An arginine on a strand near the N-terminus marks this site on the target, a bacterial cupin domain-containing protein. The binder is a nanobody. All structures and effects on binding described here are computed, not measured, and may be mistaken.

Target sequence: MKKAVIFLCLLAGTLAAQEARVTPLLSKDLPDLPGKEGRMIIVNYPPGGSTAVHRHNADVFVYVMEGSVVMQVKGGKQMTLTAGQSFYEAPGDIHLVSKNASTTAPAKFVVFFVTDKGAPISTPVK

Starting nanobody: EVQLVESGGGLVQPGGSLRLSCAASGSISGINLMAWYRQAPGKGRELVAGIWSDGDTDYADSVKGRFTISRDNAKNTLYLQMNSLRPEDTAVYYCAFMKLRGGGYLGLLYWGQGTLVTVSS

A model of the two together, with the target as the first chain:
């Protein structure tokens, strides 16, 4: 009688990077600043979520609504921000680190931009 | 390219209902958010409702319980059912689709030309 040998193939699946969910909320031409617009977005990070290194040609104001995020601009201190805390990026700053501080809980923050009309909110850094 | 055409706007009395439609054509692969925005004269363009590719929905607080976003993927059509309409809902309503971008960046938004909703007695 032949014994059946069952080979269990363990497929090591790579987990796909969990992307931020970015929701545009509001945009407005700024009457007192000709050629400029204000934009507001909500960013939701799933657990372990992050944004790649990028640059804004804008003044950028961040306010953390839920959870915790790690933020760093090039040449600045890396900061962990919790709900109620804020962060600023100047035009031309390179945002080196933007990530959820947690691998188990989501994070949510609002971002307000003052930018040239029609400019992209962010651009990748090569 | 994605092209979006809104329809279904019009004049309605307070308490009335309208259903907006947004027909999409062109390449829609990679769309992760389909949404309705509105703009009243002198105001910013603001989110009304969005539906994500996984079916999650978001609503502005001002429309929760009155408006319902839905989609028909077979027809590439987005809908907004607007019930219990108020004068402050008067605006041009825009359909927007967002394509995914890698690295968590804001995706490319495509806009329709808008459809006017007027709520007036």
């Amino acid at each position: 009688m032949k014994k059946a040998v069952i080979f269990l193939c363990l497929l090591a699946g790579t987990l796909a990077a969990q992307e931020a969910r970015v929701t545009p909320l509001l945009s407005k031409d700024l009457p007192d600043l000709p050629g400029k617009e204000g934009r507001m977005i909500i960013v939701n990070y799933p657990p372990g979520g992050s944004t790649a290194v990028h640059r804004h040609n804008a003044d950028v104001f961040v306010y953390v609504m839920e959870g915790s995020v790690v933020m760093q601009v090039k040449g600045g201190k890396q900061m962990t921000l919790t709900a109620g805390q804020s962060f600023y990026e100047a035009p031309g700053d390179i945002h080196l680190v933007s990530k959820n501080a947690s691998t188990t809980a989501p994070a949510k923050f609002v971002v307000f931009f003052v930018t040239d009309k029609g400019a992209p909110i962010s651009t990748p850094v090569k | 390219e994605v092209q979006l055409v809104e329809s279904g706007g019009g004049l309605v009395q307070p308490g009335g209902s309208l259903r907006l439609s947004c027909a999409a054509s062109g390449s829609i692969s990679g769309i992760n958010l389909m949404a309705w925005y509105r703009q009243a004269p002198g105001k910013g363009r603001e989110l009304v409702a969005g539906i994500w590719s996984d079916g999650d929905t978001d609503y502005a607080d001002s429309v929760k319980g009155r408006f319902t976003i839905s989609r028909d993927n077979a027809k590439n059509t987005l809908y907004l059912q607007m019930n219990s309409l108020r004068p402050e809902d008067t605006a041009v309503y825009y359909c927007a689709f967002m394509k995914l971008r890698g690295g968590g960046y804001l995706g490319l938004l495509y806009w329709g030309q808008g459809t006017l909703v007027t709520v007036s007695s």

Numbering runs sequentially along each chain and follows no antibody convention. In the starting design, the first incumbent, target R21 lies against W52 of the binder's CDR2 loop and forms salt bridges with its D54 and D56. Framework residues Y37, L47 and R45 hydrogen-bond to the target backbone at P24, L25 and S27, respectively, while CDR3 reaches across to the loop around target A52.

The first variant is L100->M/R101->I/L109->F, all in CDR3. L100 grazes target E19, R101 has no lasting partner, and L109 rests on target P24. The variant ranks lower. M100 now brushes target V22, I101 remains unengaged, and the new phenylalanine still meets P24. Such similar contacts do not explain the decline.

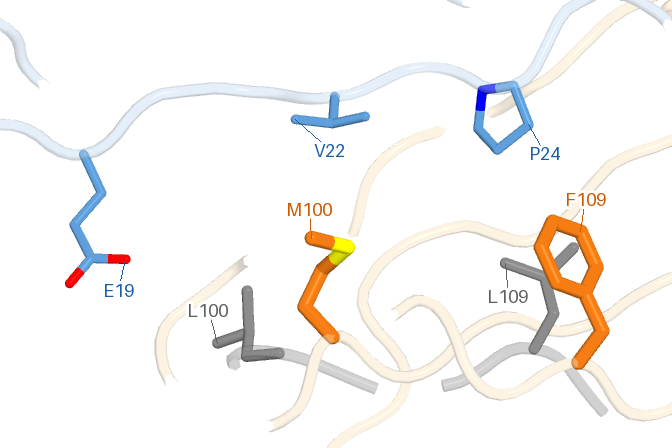
L100->M/L109->F near target E19, V22 and P24, with old side chains gray, new ones orange and target residues blue. Here and below, any dashes link polar atoms that lie close in one sampled model; a bond that most other predictions lack is treated as absent in the text.

W52->M/L106->M replaces the tryptophan against target R21 and the CDR3 leucine against target V22, P24 and I121. The pair is expected to reduce affinity sharply, and no reliable complex emerges. Flexible methionines may substitute poorly for a flat ring or a branched side chain, though either change could be responsible.

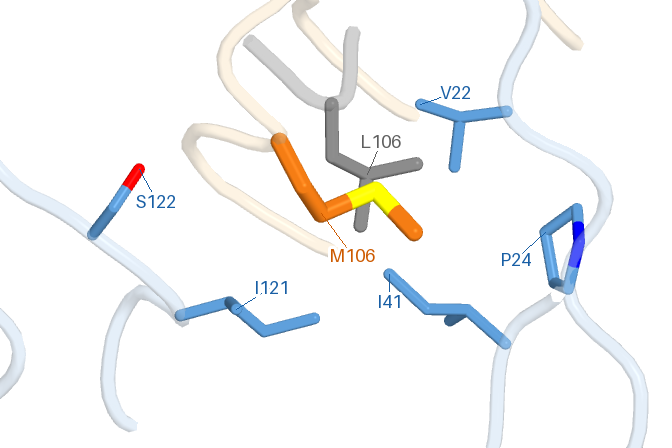
L106->M with target V22, P24, I41, I121 and S122.

In D56->N/Y105->L/L106->I, the original aspartate pairs with target R21, and L106 occupies the same hydrophobic patch. Y105 lies against target T51, A52 and H54 and hydrogen-bonds to the V53 backbone. This variant is predicted to bind far worse. Its placement is uncertain, so lost charge and altered CDR3 packing both remain possible causes.

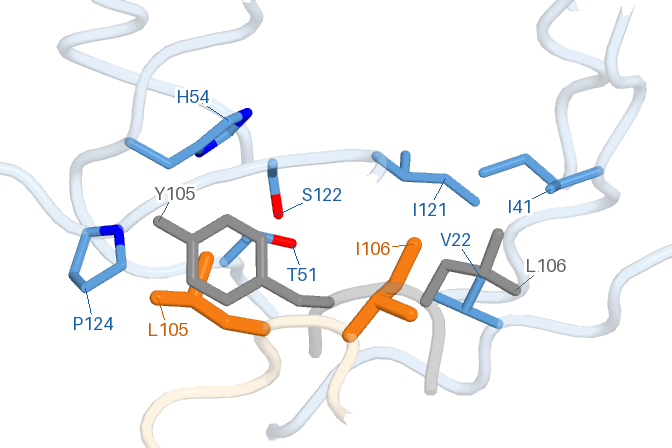
Y105->L/L106->I among target V22, T51, H54 and I121.

G104->N/Y105->M exchanges that tyrosine along with its neighbor, a glycine in light contact with target A20, V22 and T51. The changes are predicted to be tolerated, ranking about level, and the incumbent stays. N104 makes a backbone hydrogen bond with target S122, and M105 settles against target I41 and I121. These contacts may compensate for those of the tyrosine.

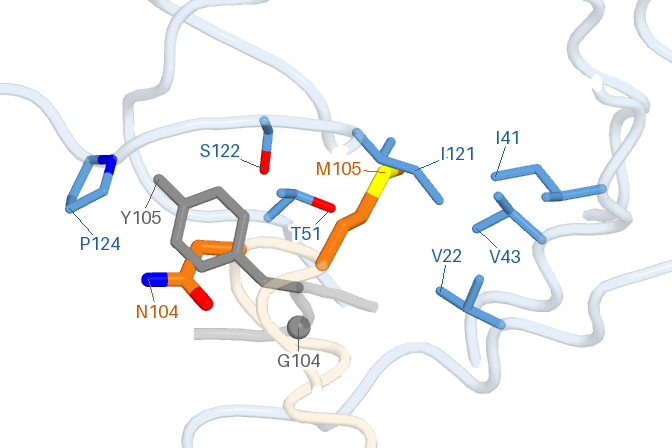
G104->N/Y105->M with target I41, T51, I121 and S122.

W52->F/D58->V/R101->G alters the ring on target R21, a CDR2 aspartate that skims target T23, and the unpartnered CDR3 arginine. The combination ranks higher and becomes the incumbent. F52 keeps the R21 contact, V58 still skims T23, and G101 has no steady partner. Phenylalanine plausibly preserves an aromatic face for the arginine's flat, charged end, but the contacts do not reveal the source of the gain.

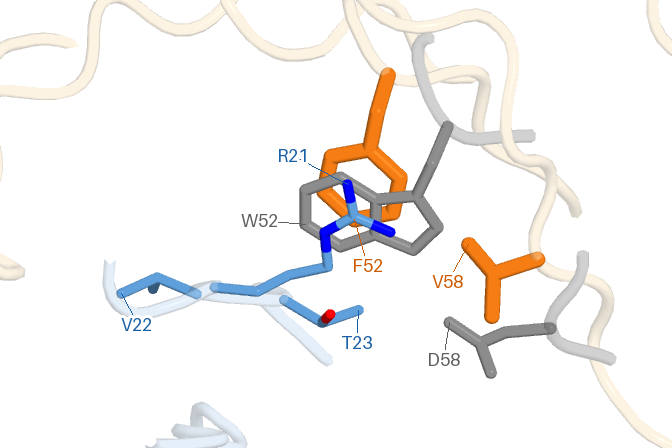
W52->F/D58->V beside target R21, V22 and T23.

F52->L alone puts an aliphatic side chain in place of the ring against target R21. It is predicted to be severely damaging, and the nanobody can no longer be placed with confidence. This isolated change suggests that hydrophobicity is insufficient here, perhaps because only an aromatic ring offers arginine a cation–π interaction.

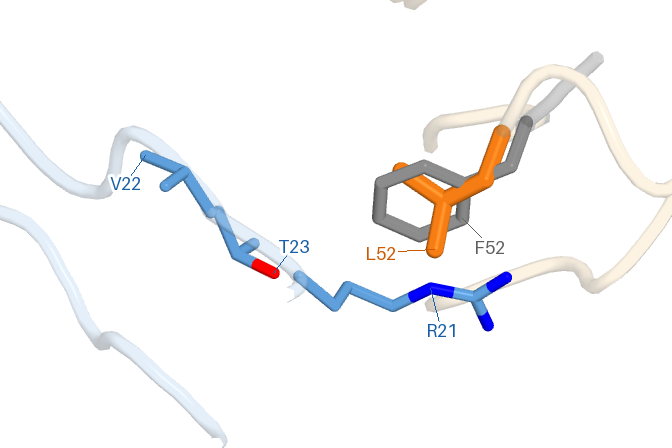
F52->L laid onto the incumbent's pose, with target R21, V22 and T23.

F52->L/G104->V/L108->F joins the same change at the R21 contact to others in CDR3, where G104 lightly touches target V22 and T51 and L108 leans on target P120. The variant ranks far lower and lacks a dependable binding geometry. Loss of the ring could suffice to explain this, so little can be inferred about the CDR3 changes.

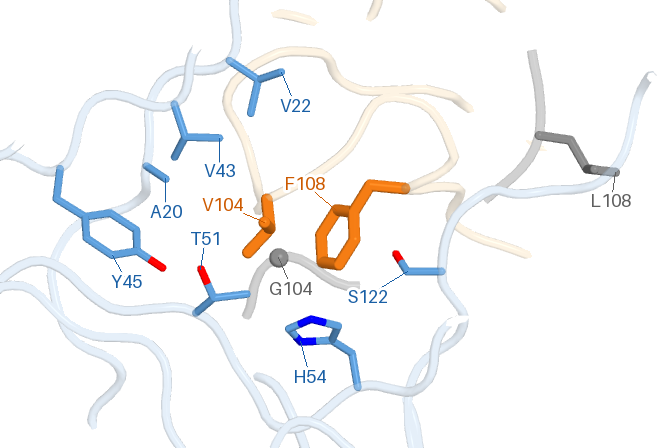
G104->V/L108->F with target V22, V43, T51 and S122.

F52->W/G104->R restores tryptophan opposite target R21 and puts a long, charged side chain on the glycine bordering target V22 and T51. The variant is predicted to bind worse. The nanobody shifts, with W52 contacting both R21 and V22 and R104 finding no stable partner. The larger ring, the added bulk in CDR3, or both may displace it.

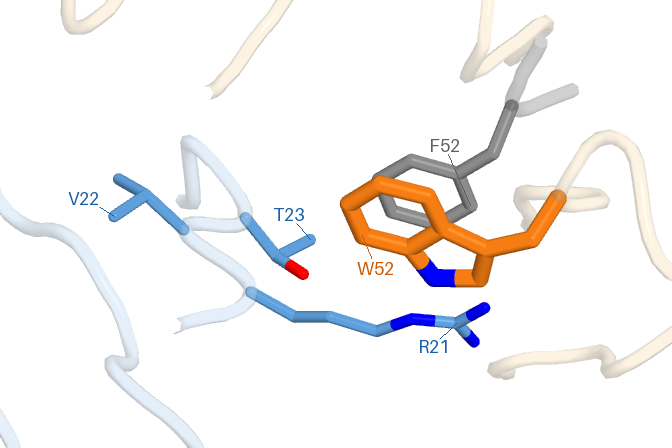
F52->W beside target R21, V22 and T23.

F52->W/D56->N/V58->G lies wholly in CDR2, affecting the ring and a salt bridge at target R21 and the glancing contact with target T23. It is expected to reduce affinity greatly. In a shifted pose, W52 meets R21 and T23 and hydrogen-bonds to the target V22 backbone, while N56 and D54 lie against R21. Y105 gains contact with target V43 and a hydrogen bond to target S98. However, framework R45 and L47 lose their hold on target S27 and L25. The new contacts apparently cannot offset the loss of that backbone pairing and the D56 salt bridge.

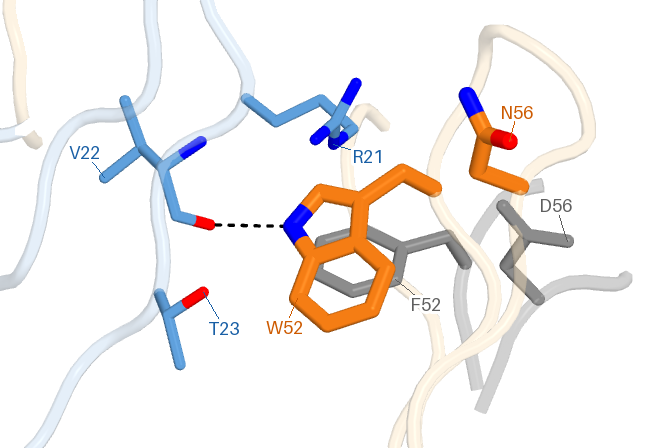
F52->W/D56->N with target R21, V22 and T23.

L33->V/L100->I/G103->V introduces β-branched residues into CDR1 and CDR3. In the incumbent, L33 sits against target P24, L100 grazes target V22, and G103 skirts target E19, T51 and A52. The variant ranks much lower, with no well-defined complex. Valine may restrict a backbone shape that glycine permits at 103, although the other changes could contribute.

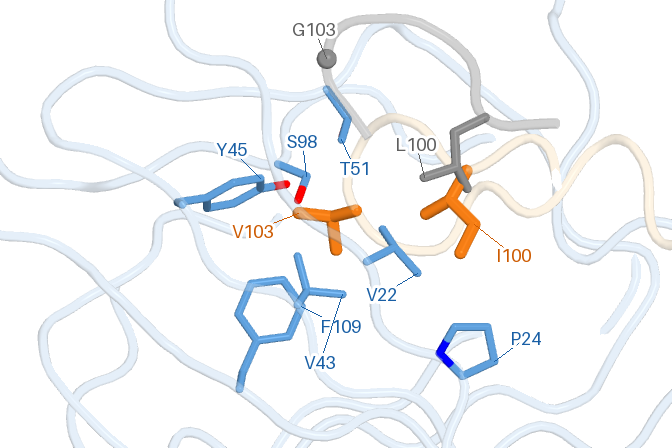
L100->I/G103->V laid onto the incumbent's pose, near target V22, P24, Y45 and T51.

L100->M/G102->D changes CDR3 residues that only brush target V22 and E19, respectively. The pair is predicted to be advantageous and is carried forward. Neither new residue holds a steady target contact in this model, leaving the gain unexplained; an indirect effect on loop shape is possible.

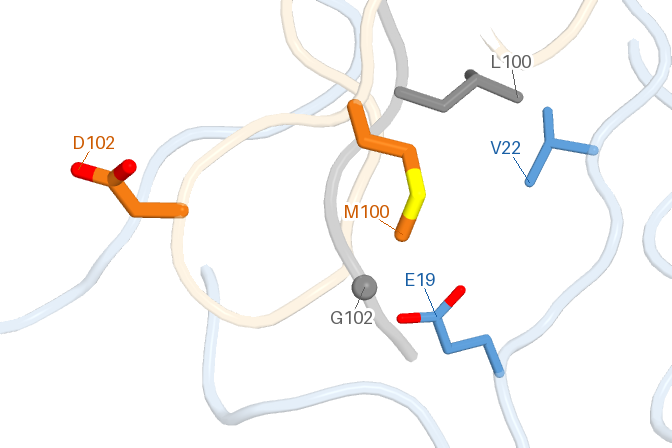
L100->M/G102->D near target E19 and V22.

L33->K/D54->E/L106->V places a charge at the edge of target V22 and P24, lengthens an acid paired with target R21, and shortens a leucine resting on V22. Predicted binding is far worse, and no convincing pose is found. Lysine may be unwelcome beside nonpolar residues, or side-chain reach may matter at 54 or 106; the variant cannot distinguish these.

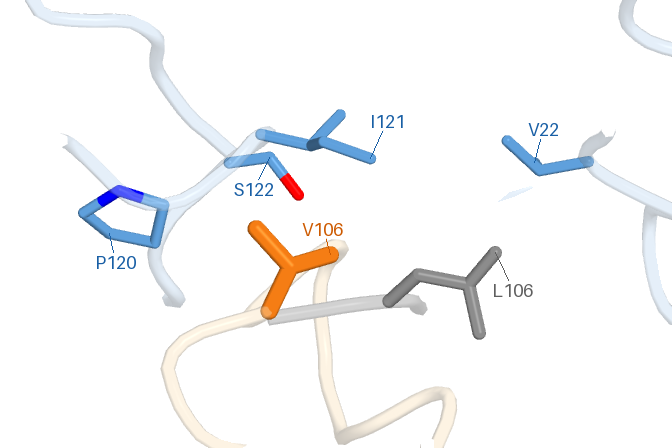
L106->V laid onto the incumbent's pose, with target V22, P120, I121 and S122.

L109->E makes an acid of the CDR3 leucine lying on target P24. This single change is expected to enhance affinity and enters the incumbent. E109 forms a salt bridge with target R39, suggesting that pairing with this nearby charge is worth more than the leucine's nonpolar contact.

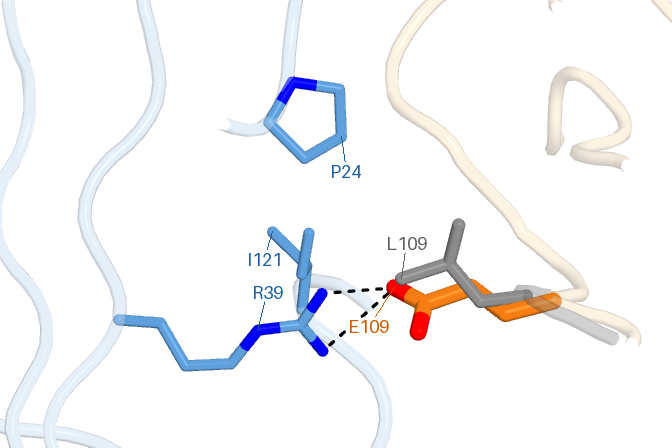
L109->E with target P24, R39 and I121.

F52->L/G103->F/E109->K replaces the ring on target R21, a glycine whose backbone hydrogen-bonds to that of target A52, and the new partner of target R39. The set is predicted to be highly damaging and yields no trustworthy placement. Lysine would probably repel R39, but F52->L already carries a large penalty alone.

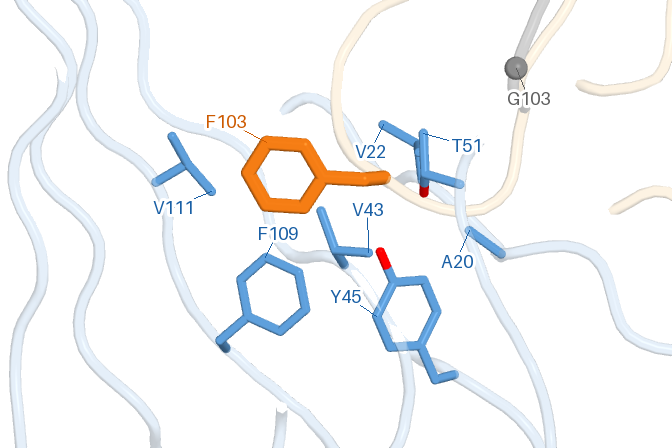
G103->F laid onto the incumbent's pose, among target A20, V22, V43, Y45 and T51.

L33->S/G103->F shrinks the leucine at the fringe of target V22 and P24 and again enlarges the glycine bonded to target A52. It ranks far below the incumbent, with its pose unresolved. Since F52 and E109 are retained, crowding at 103 or loss of hydrophobic support at 33 is the likely cause.

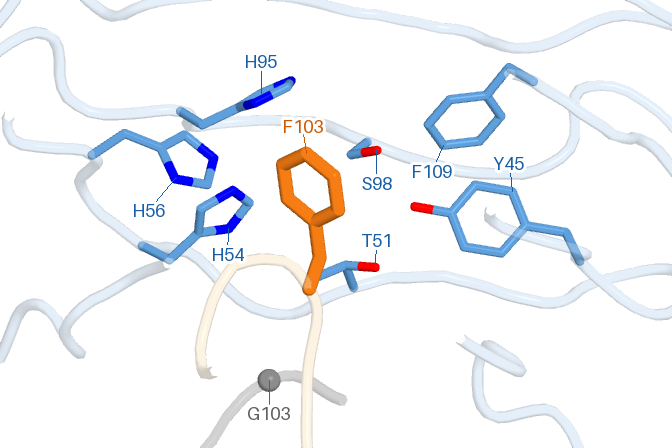
G103->F laid onto the incumbent's pose, near target Y45, T51, H54 and H56.

The best design carries W52->F/D58->V/L100->M/R101->G/G102->D/L109->E. It is predicted to bind far better than the starting nanobody, and its interface is modelled with confidence.

Final nanobody: EVQLVESGGGLVQPGGSLRLSCAASGSISGINLMAWYRQAPGKGRELVAGIFSDGDTVYADSVKGRFTISRDNAKNTLYLQMNSLRPEDTAVYYCAFMKMGDGGYLGLEYWGQGTLVTVSS

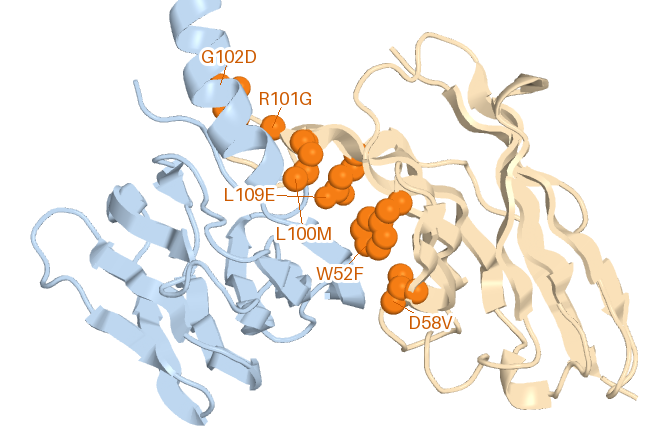
The final complex, with the target pale blue, the binder pale orange and side chains that differ from the start as orange spheres.

The predictions favor a binder that complements the target's arginines: an aromatic ring at 52 with aspartates at 54 and 56 around target R21, and glutamate at 109 for target R39. The evidence is clearest at 52 and 109, where single changes isolate the effects. The favored pose also keeps framework Y37, R45 and L47 hydrogen-bonded along the target strand from P24 to S27.

In CDR3 of the final model, nonpolar M98 and L106 cover target P24, with L106 also reaching V22, and D102 now rests on target P124. G103 bonds to the target A52 backbone, while Y105 lies among target V43, T51, H54, H56 and S122, although methionine is tolerated there alongside N104. The predictions argue against leucine at 52 and against poses that surrender the framework pairing. They also disfavor variants that enlarge G103, neutralize D56, or replace L33 or L106, though each of those changes appears only in combination with others.